# Antibody variants against a BetR domain protein

The antibody Fv covered a mixed surface on its target, a BetR domain protein from Lactobacillales. Helices supplied a hydrophobic patch edged by charged residues, an adjoining loop was rich in acidic side chains, and the C-terminal tail completed the site. No binding measurements entered this account, and every structure and effect was predicted.

Target sequence: MDGRLLKAKIVIKGMKIEEFLTKANEYGKLDRSKYYRVLRGEDEFDRSEILTISKTLDLSDNEMLDIFFKQEVS

Starting antibody: VH: QVQLVQSGAEVKKPGASVKVSCKAFGYNFELYFMHWVRQAPGQGLEWVGWILPFLGITNYAQKFQGRVTMTRDTSISTAYMELSRLRSDDTAVYYCARPHYKPERSSIWGQGTMVTVSS VL: DIQMTQSPSSVSASVGDRVTIACRASESISDKLNWYQQRPGKAPQLLIYAASNLASGVPSRFSGSGSGTDFTLTINSLQPEDFATYYCQQSYTDSLTFGGGTKLEIK

A model of the two together, with the target as the first chain:
Amino acid sequence: MDGRLLKAKIVIKGMKIEEFLTKANEYGKLDRSKYYRVLRGEDEFDRSEILTISKTLDLSDNEMLDIFFKQEVS
Amino acid sequence: QVQLVQSGAEVKKPGASVKVSCKAFGYNFELYFMHWVRQAPGQGLEWVGWILPFLGITNYAQKFQGRVTMTRDTSISTAYMELSRLRSDDTAVYYCARPHYKPERSSIWGQGTMVTVSS
Amino acid sequence: DIQMTQSPSSVSASVGDRVTIACRASESISDKLNWYQQRPGKAPQLLIYAASNLASGVPSRFSGSGSGTDFTLTINSLQPEDFATYYCQQSYTDSLTFGGGTKLEIK
């Protein structure tokens, strides 16, 4: 998961992180603590969390691929 | 323990198809690319393609476009590679592999599946 | 497609020697180069990632360097277990490419 690209996408959509988390929790479950643990490399988003984020940000399949799945060494 | 376990060796005639399976254990199968790499006897490594199990999206080496199909069954954490219109130069060991990802800093390879194409 | 050229195709060396293997990309791949070790009869294993980083469990006698188009793998103080074939592999594009391999034989 590319945390820098995820944060950049939130900004491009005109949201601060806390606004994003609030909106994401209207579509599904995304704990604030889980979000930050994943960004620190201490946890991993599951399928439902990836779908929730993708819906919140209106991500294309290619954007999902780039953010969540193209995990080269950072 | 993370591992990839492949189906057994196959002997095929020219013009046939082969479908090799790769079952994943010990990690979230959907979240990582699964690569297929082959090695003809006495030769180097040749990338065949990858599948992303989460989306079912594939990318094939141009040499294999139109002859290879990669699929998966997420319910049993299993990837498949099917190669059609086999010819003698398709004789190789076929590996599935999970490439390096940040948390693990290692690669995981299946044991290989020998596919022999002979008349 | 990006072409990867390895040299030499084979090398013979003695235990304790320093061995250097070269890999050249046909166009810049930044630091997106991996090295794999394959022992006879075994699947390949990741040795170096992102040009210079040791994979988990890899001894410090292995090192990688380079960026752009020219990369090297160096083995300091060669050991008997280092008898293997070594492959470079680019991960800069979606269409991954291996070098032709370098067979290391111990005298």

HC and LC mark the antibody's heavy and light chains, each numbered sequentially. Every step applied its mutations to the baseline, the best design up to that point.

## 1. HC P103R/E104G

The predicted effect of HC P103R/E104G was favorable for binding. Neither original residue, both in CDR-H3, had touched the target consistently. HC R103 now rested against target G41, HC G104 made no lasting contact, and nearby HC R105 gained a salt bridge to target E44. Adding a positive charge and removing a negative one plausibly suited the acidic loop, although neither mutation was tested alone. Both entered the baseline.

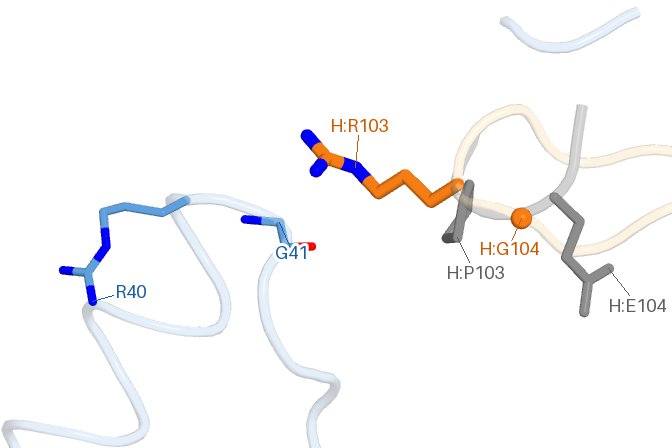
HC P103R/E104G beside target R40 and G41, with old side chains in gray, new ones in orange and target residues in blue. Only one of the repeated predictions is pictured each time, with dashes for its possible hydrogen bonds; the text goes by what most predictions agree on, which may be fewer bonds.

## 2. HC L52Y

For the HC L52Y variant, the predicted affinity declined sharply. The leucine, in CDR-H2, had lain against target F69 in the hydrophobic patch. With tyrosine, the antibody could not be placed reliably on the target, so no new contacts could be read. The larger, rigid ring may have been too bulky for this space. The baseline kept leucine.

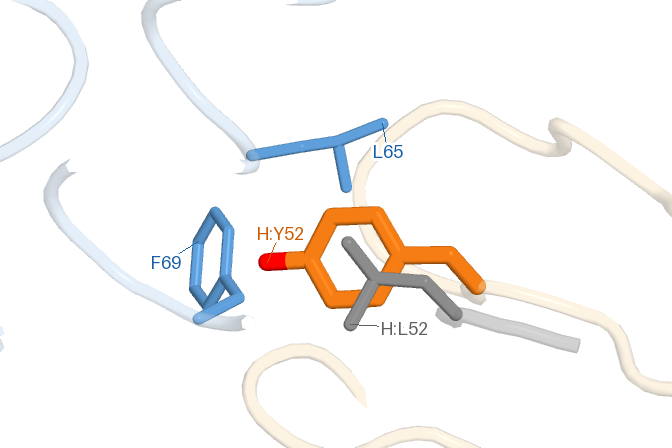
HC L52Y with target L65 and F69.

## 3. HC E30R/F54L

HC E30R/F54L sent modelled binding far below the baseline. HC E30, in CDR-H1, had formed a salt bridge with target R47, while HC F54, in CDR-H2, had nestled among target R47, I50, L51, M64 and F69. The variant had no dependable bound arrangement and was dropped. Repulsion between arginines, loss of the broad aromatic surface, or both could have been responsible.

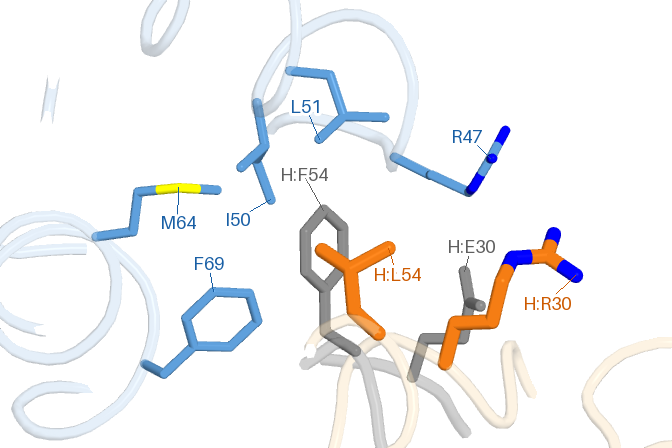
HC E30R/F54L with target R47, I50, L51, M64 and F69.

## 4. HC N28D/E30Y

Where HC N28D/E30Y was made, the computed affinity climbed. The salt bridge to target R47 moved along CDR-H1 to HC D28, where asparagine had lacked a regular partner, and HC Y30 and L31 both packed against that arginine. HC L55 also reached target D61, and HC R103 traded packing on target G41 for D43. HC Y32 lost its hydrogen bond to target E44, and HC F33 its contact with target K70.

Arginine offers both a charge and a sizeable packing surface, and the new pair appeared to use both. The two mutations were carried forward together.

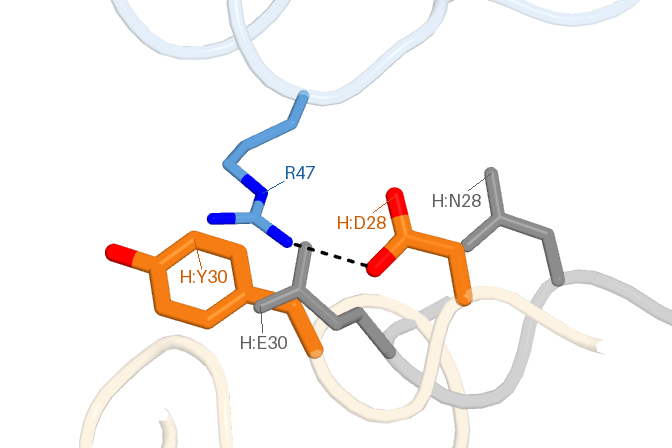
HC N28D/E30Y around target R47.

## 5. HC F54Y

HC F54Y was predicted to be unfavorable for binding. The ring still packed against target R47, I50, M64 and F69, and the tyrosine added hydrogen bonds to the backbone of target R47 and L51. Elsewhere, HC K102 lost touch with target E72 and V73. The new bonds may not have repaid the cost of fitting a hydroxyl into a largely nonpolar site. Phenylalanine stayed.

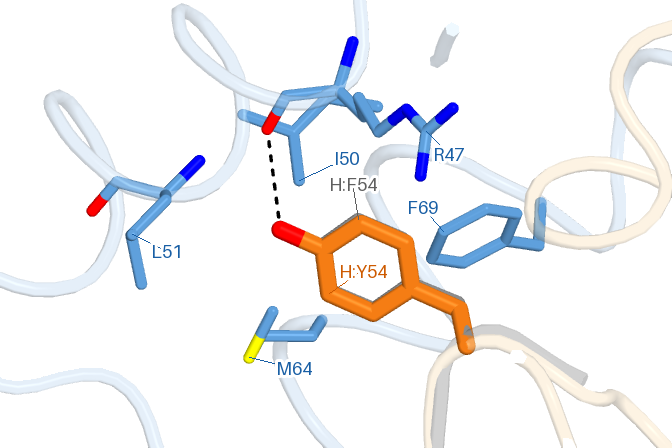
HC F54Y among target R47, I50, L51, M64 and F69.

## 6. HC L52I

For HC L52I, the modelled affinity fell. Isoleucine met target F69 just as leucine had, and contacts even appeared between HC Y32 and target E44, HC F33 and target K70, and HC L55 and target F69. These gains did not explain the decline. Taken with step 2, the result suggested a preference for leucine's particular shape, and the baseline stood.

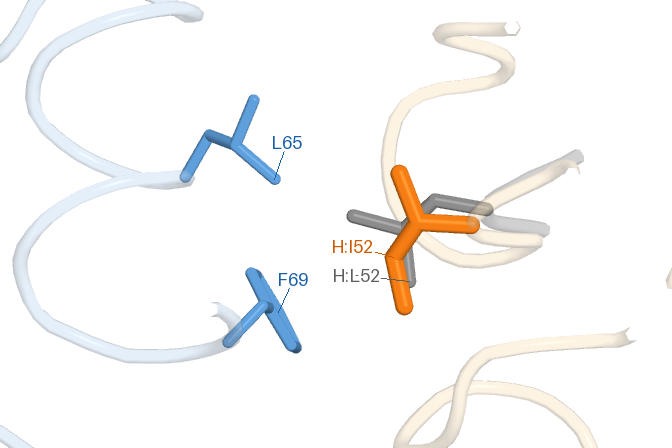
HC L52I beside target L65 and F69.

## 7. HC D28Y/LC N34T

With HC D28Y/LC N34T, predicted binding was far down on the baseline. HC Y28 offered nothing in place of the salt bridge to target R47, and LC T34, in CDR-L1, lost the asparagine's faint contact with target S74. HC L31, I57 and K102 also parted from target R47, L65 and E72, respectively. Losing the charge pair was a likely cost, but the light-chain share could not be separated. Neither mutation was kept.

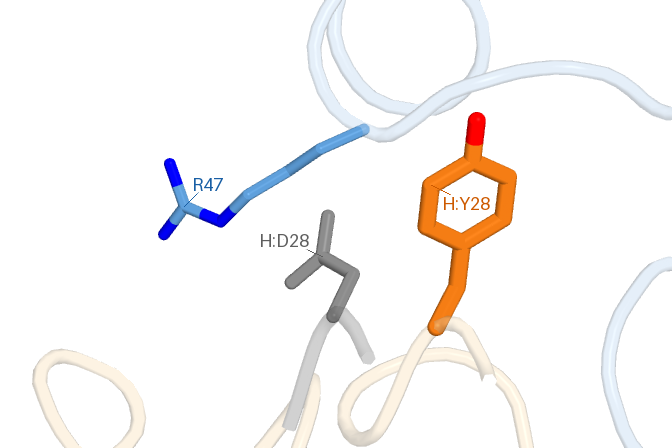
HC D28Y near target R47.

## 8. HC D28Q

Where HC D28Q was introduced, the expected affinity slipped. The neutral glutamine formed no lasting contact to replace the salt bridge with target R47. HC L31, I57 and K102 lost their packing on target R47, L65 and V73, respectively, although HC F33 regained target K70. This single mutation supported the inference that a short acidic side chain suited the position, and aspartate remained.

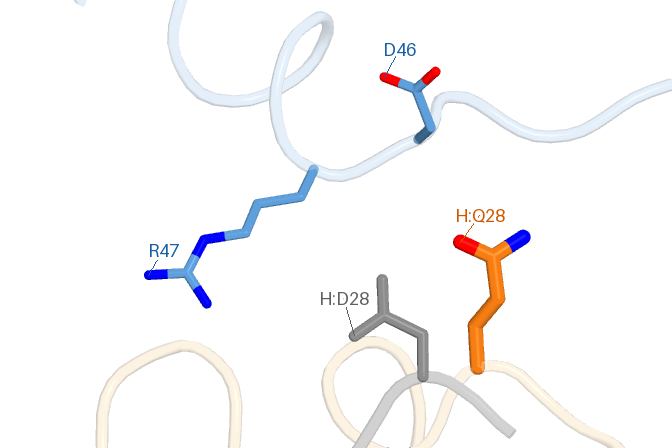
HC D28Q with target D46 and R47.

## 9. HC K102N/R103H

The computed effect of HC K102N/R103H on binding was unfavorable. In the baseline, HC K102 lay against target E72 and V73. HC R103 hydrogen-bonded to the backbone of target G41, packed against target D43 and E44, and formed a salt bridge with the latter. The replacements only grazed the loop and tail, probably because they were shorter and largely uncharged. The pair was set aside.

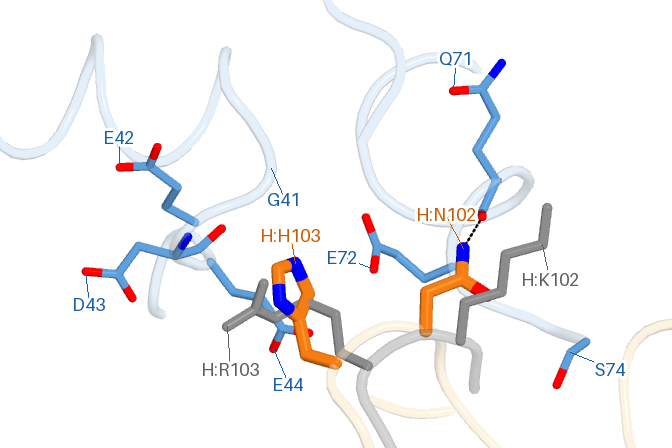
HC K102N/R103H with target G41 to E44, Q71, E72 and S74.

## 10. HC P99S

For the HC P99S variant, the predicted affinity dropped steeply. This CDR-H3 proline had only brushed target V73, and serine made no persistent contact. Yet the antibody shifted on the target: HC K102 left target E72 and V73, and HC R103 lost its bond to the target G41 backbone, while HC Y101 met target Q71. Proline restricts backbone motion, so it may have held its neighbors in position. It was retained.

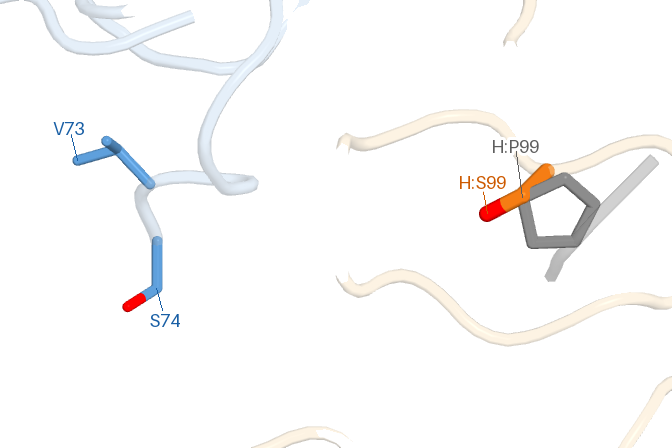
HC P99S near target V73 and S74.

## 11. HC L31V/K102I

HC L31V/K102I lowered modelled binding relative to the baseline. Valine preserved the contact with target R47, while HC I102 exchanged the lysine's packing on target E72 and V73 for a backbone-to-backbone hydrogen bond with E72. HC R103 and R105 both lost salt bridges to target E44, and the former also left target D43. CDR-H3 may have fitted the acidic loop less well, though either mutation could have contributed. Both were discarded.

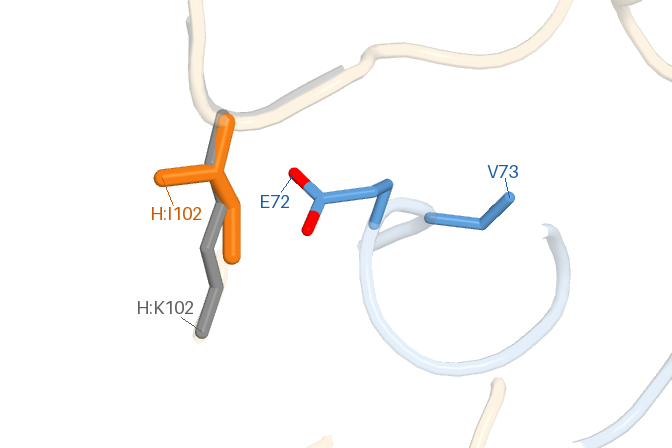
HC K102I beside target E72 and V73.

## 12. HC H100I

Where HC H100I was made, the predicted affinity was roughly preserved. The CDR-H3 histidine had skimmed target V73 and S74, whereas isoleucine packed against S74. HC Y32 and H35 gained hydrogen bonds to target E44 and the target V73 backbone, respectively, and HC F33 reached target E72. Against this, HC I57 left target L65, HC K102 left target V73, and HC R105 lost its salt bridge. Gains and losses apparently balanced, and the baseline was unchanged.

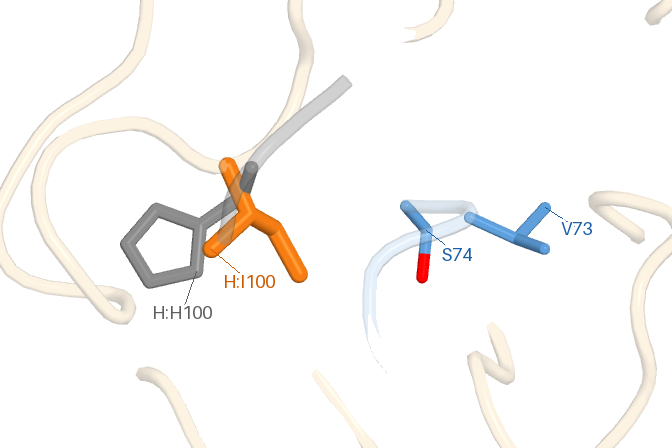
HC H100I with target V73 and S74.

## 13. HC Y101G

The modelled effect of HC Y101G was favorable for binding. Neither the baseline tyrosine nor the glycine held a consistent target contact, so the benefit was probably indirect. HC H35 gained packing and a backbone hydrogen bond with target V73, and HC F33 met target E72. HC I57, K102 and R103 gave up packing on target L65, V73 and D43, respectively. Removing a bulky ring from CDR-H3 may have let the target's tail settle against CDR-H1. The mutation joined the baseline.

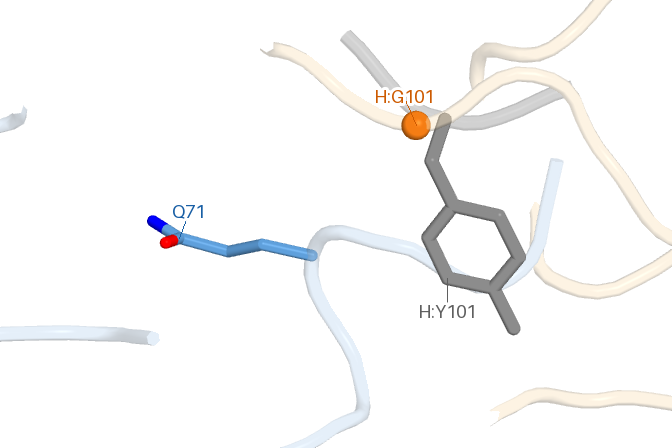
HC Y101G near target Q71.

## 14. HC R103K/R105K

For HC R103K/R105K, the computed affinity held about steady. HC R103 had packed against target E44 and HC R105 had formed a salt bridge with it, but neither lysine kept a regular contact. Since both mutations conserved charge, general attraction to the acidic loop may have mattered more than a particular pairing. The arginines stayed.

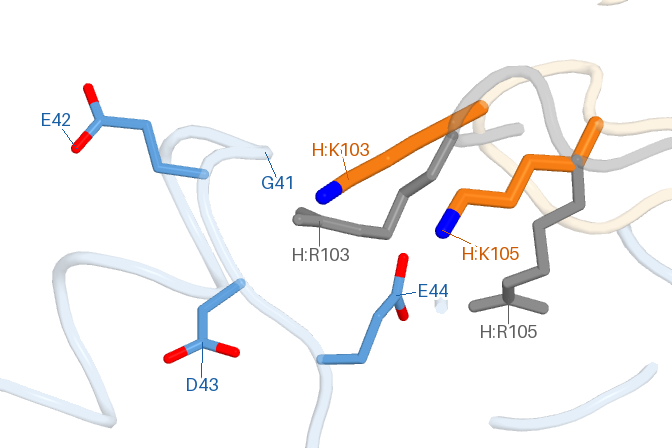
HC R103K/R105K with target G41, E42, D43 and E44.

## 15. HC F33D/H100R

HC F33D/H100R left predicted binding far weaker than the baseline's. HC F33, in CDR-H1, had spanned target L65, F69, E72 and V73, while HC H100 had made only glancing contact with target S74. No trustworthy complex emerged, and the variant was rejected. Putting a carboxylate against the hydrophobic patch was a plausible cause, but the arginine could not be excluded.

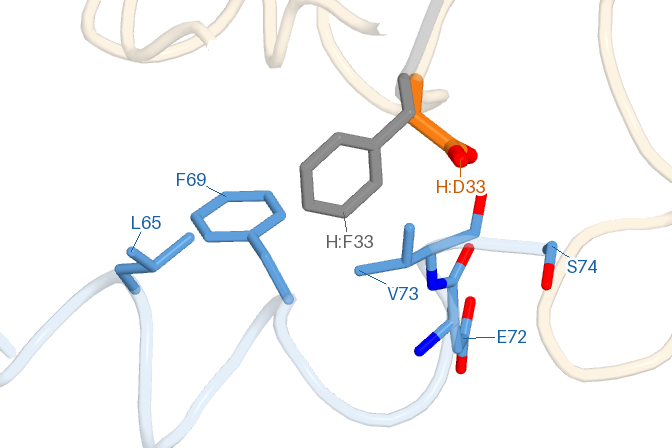
HC F33D, with the variant overlaid on the earlier design's pose, beside target L65, F69, E72, V73 and S74.

## 16. HC Y30M/L52Y

Where HC Y30M/L52Y was made, the expected affinity plunged. HC Y30 had rested on target R47 and HC L52 on target F69, but the variant's placement was too uncertain to assign contacts. HC L52Y alone had behaved similarly in step 2 and could account for the loss, leaving the methionine's effect unknown. Neither mutation was adopted.

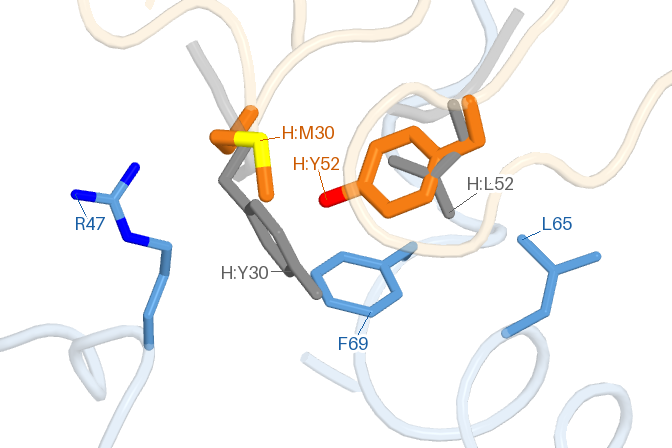
HC Y30M/L52Y with target R47, L65 and F69.

## The resulting design and the target's preferences

The best design was the baseline set in step 13, carrying HC N28D/E30Y/Y101G/P103R/E104G. It was predicted to bind far better than the start, with moderate confidence in its modelled interface.

Final antibody: VH: QVQLVQSGAEVKKPGASVKVSCKAFGYDFYLYFMHWVRQAPGQGLEWVGWILPFLGITNYAQKFQGRVTMTRDTSISTAYMELSRLRSDDTAVYYCARPHGKRGRSSIWGQGTMVTVSS VL: DIQMTQSPSSVSASVGDRVTIACRASESISDKLNWYQQRPGKAPQLLIYAASNLASGVPSRFSGSGSGTDFTLTINSLQPEDFATYYCQQSYTDSLTFGGGTKLEIK

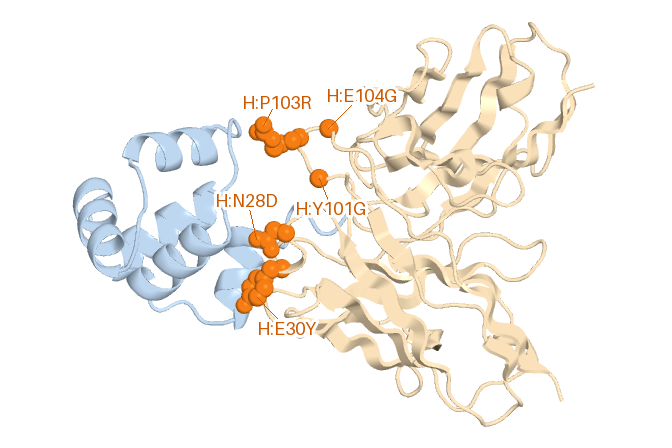
The whole final complex, with the target in pale blue, the antibody in pale orange and side chains that differ from the start as orange spheres.

The predictions favored closely fitting nonpolar side chains over the target's helical patch: phenylalanine at HC 33 and 54, and leucine at HC 52, all meeting target F69, with HC L55 alongside. Target R47 was best served by aspartate at HC 28 together with packing from HC Y30 and L31.

Near target E44, the models preferred a positively charged CDR-H3, with arginine or lysine at HC 103 and 105, while HC Y32 supplied a hydrogen bond. The target's tail lay against HC H35, W50 and P99 and LC L96, and LC D94 paired with target K70. Proline at HC 99 and glycine at HC 101 were favored, probably for their influence on loop shape, and HC 100 tolerated isoleucine.

The predictions argued against tyrosine or isoleucine at HC 52, a hydroxyl on the HC 54 ring, loss of the HC 28 charge, and serine at HC 99. On the less direct evidence of paired mutations, they also discouraged an acid at HC 33 and removal of positive charge at HC 102 and 103.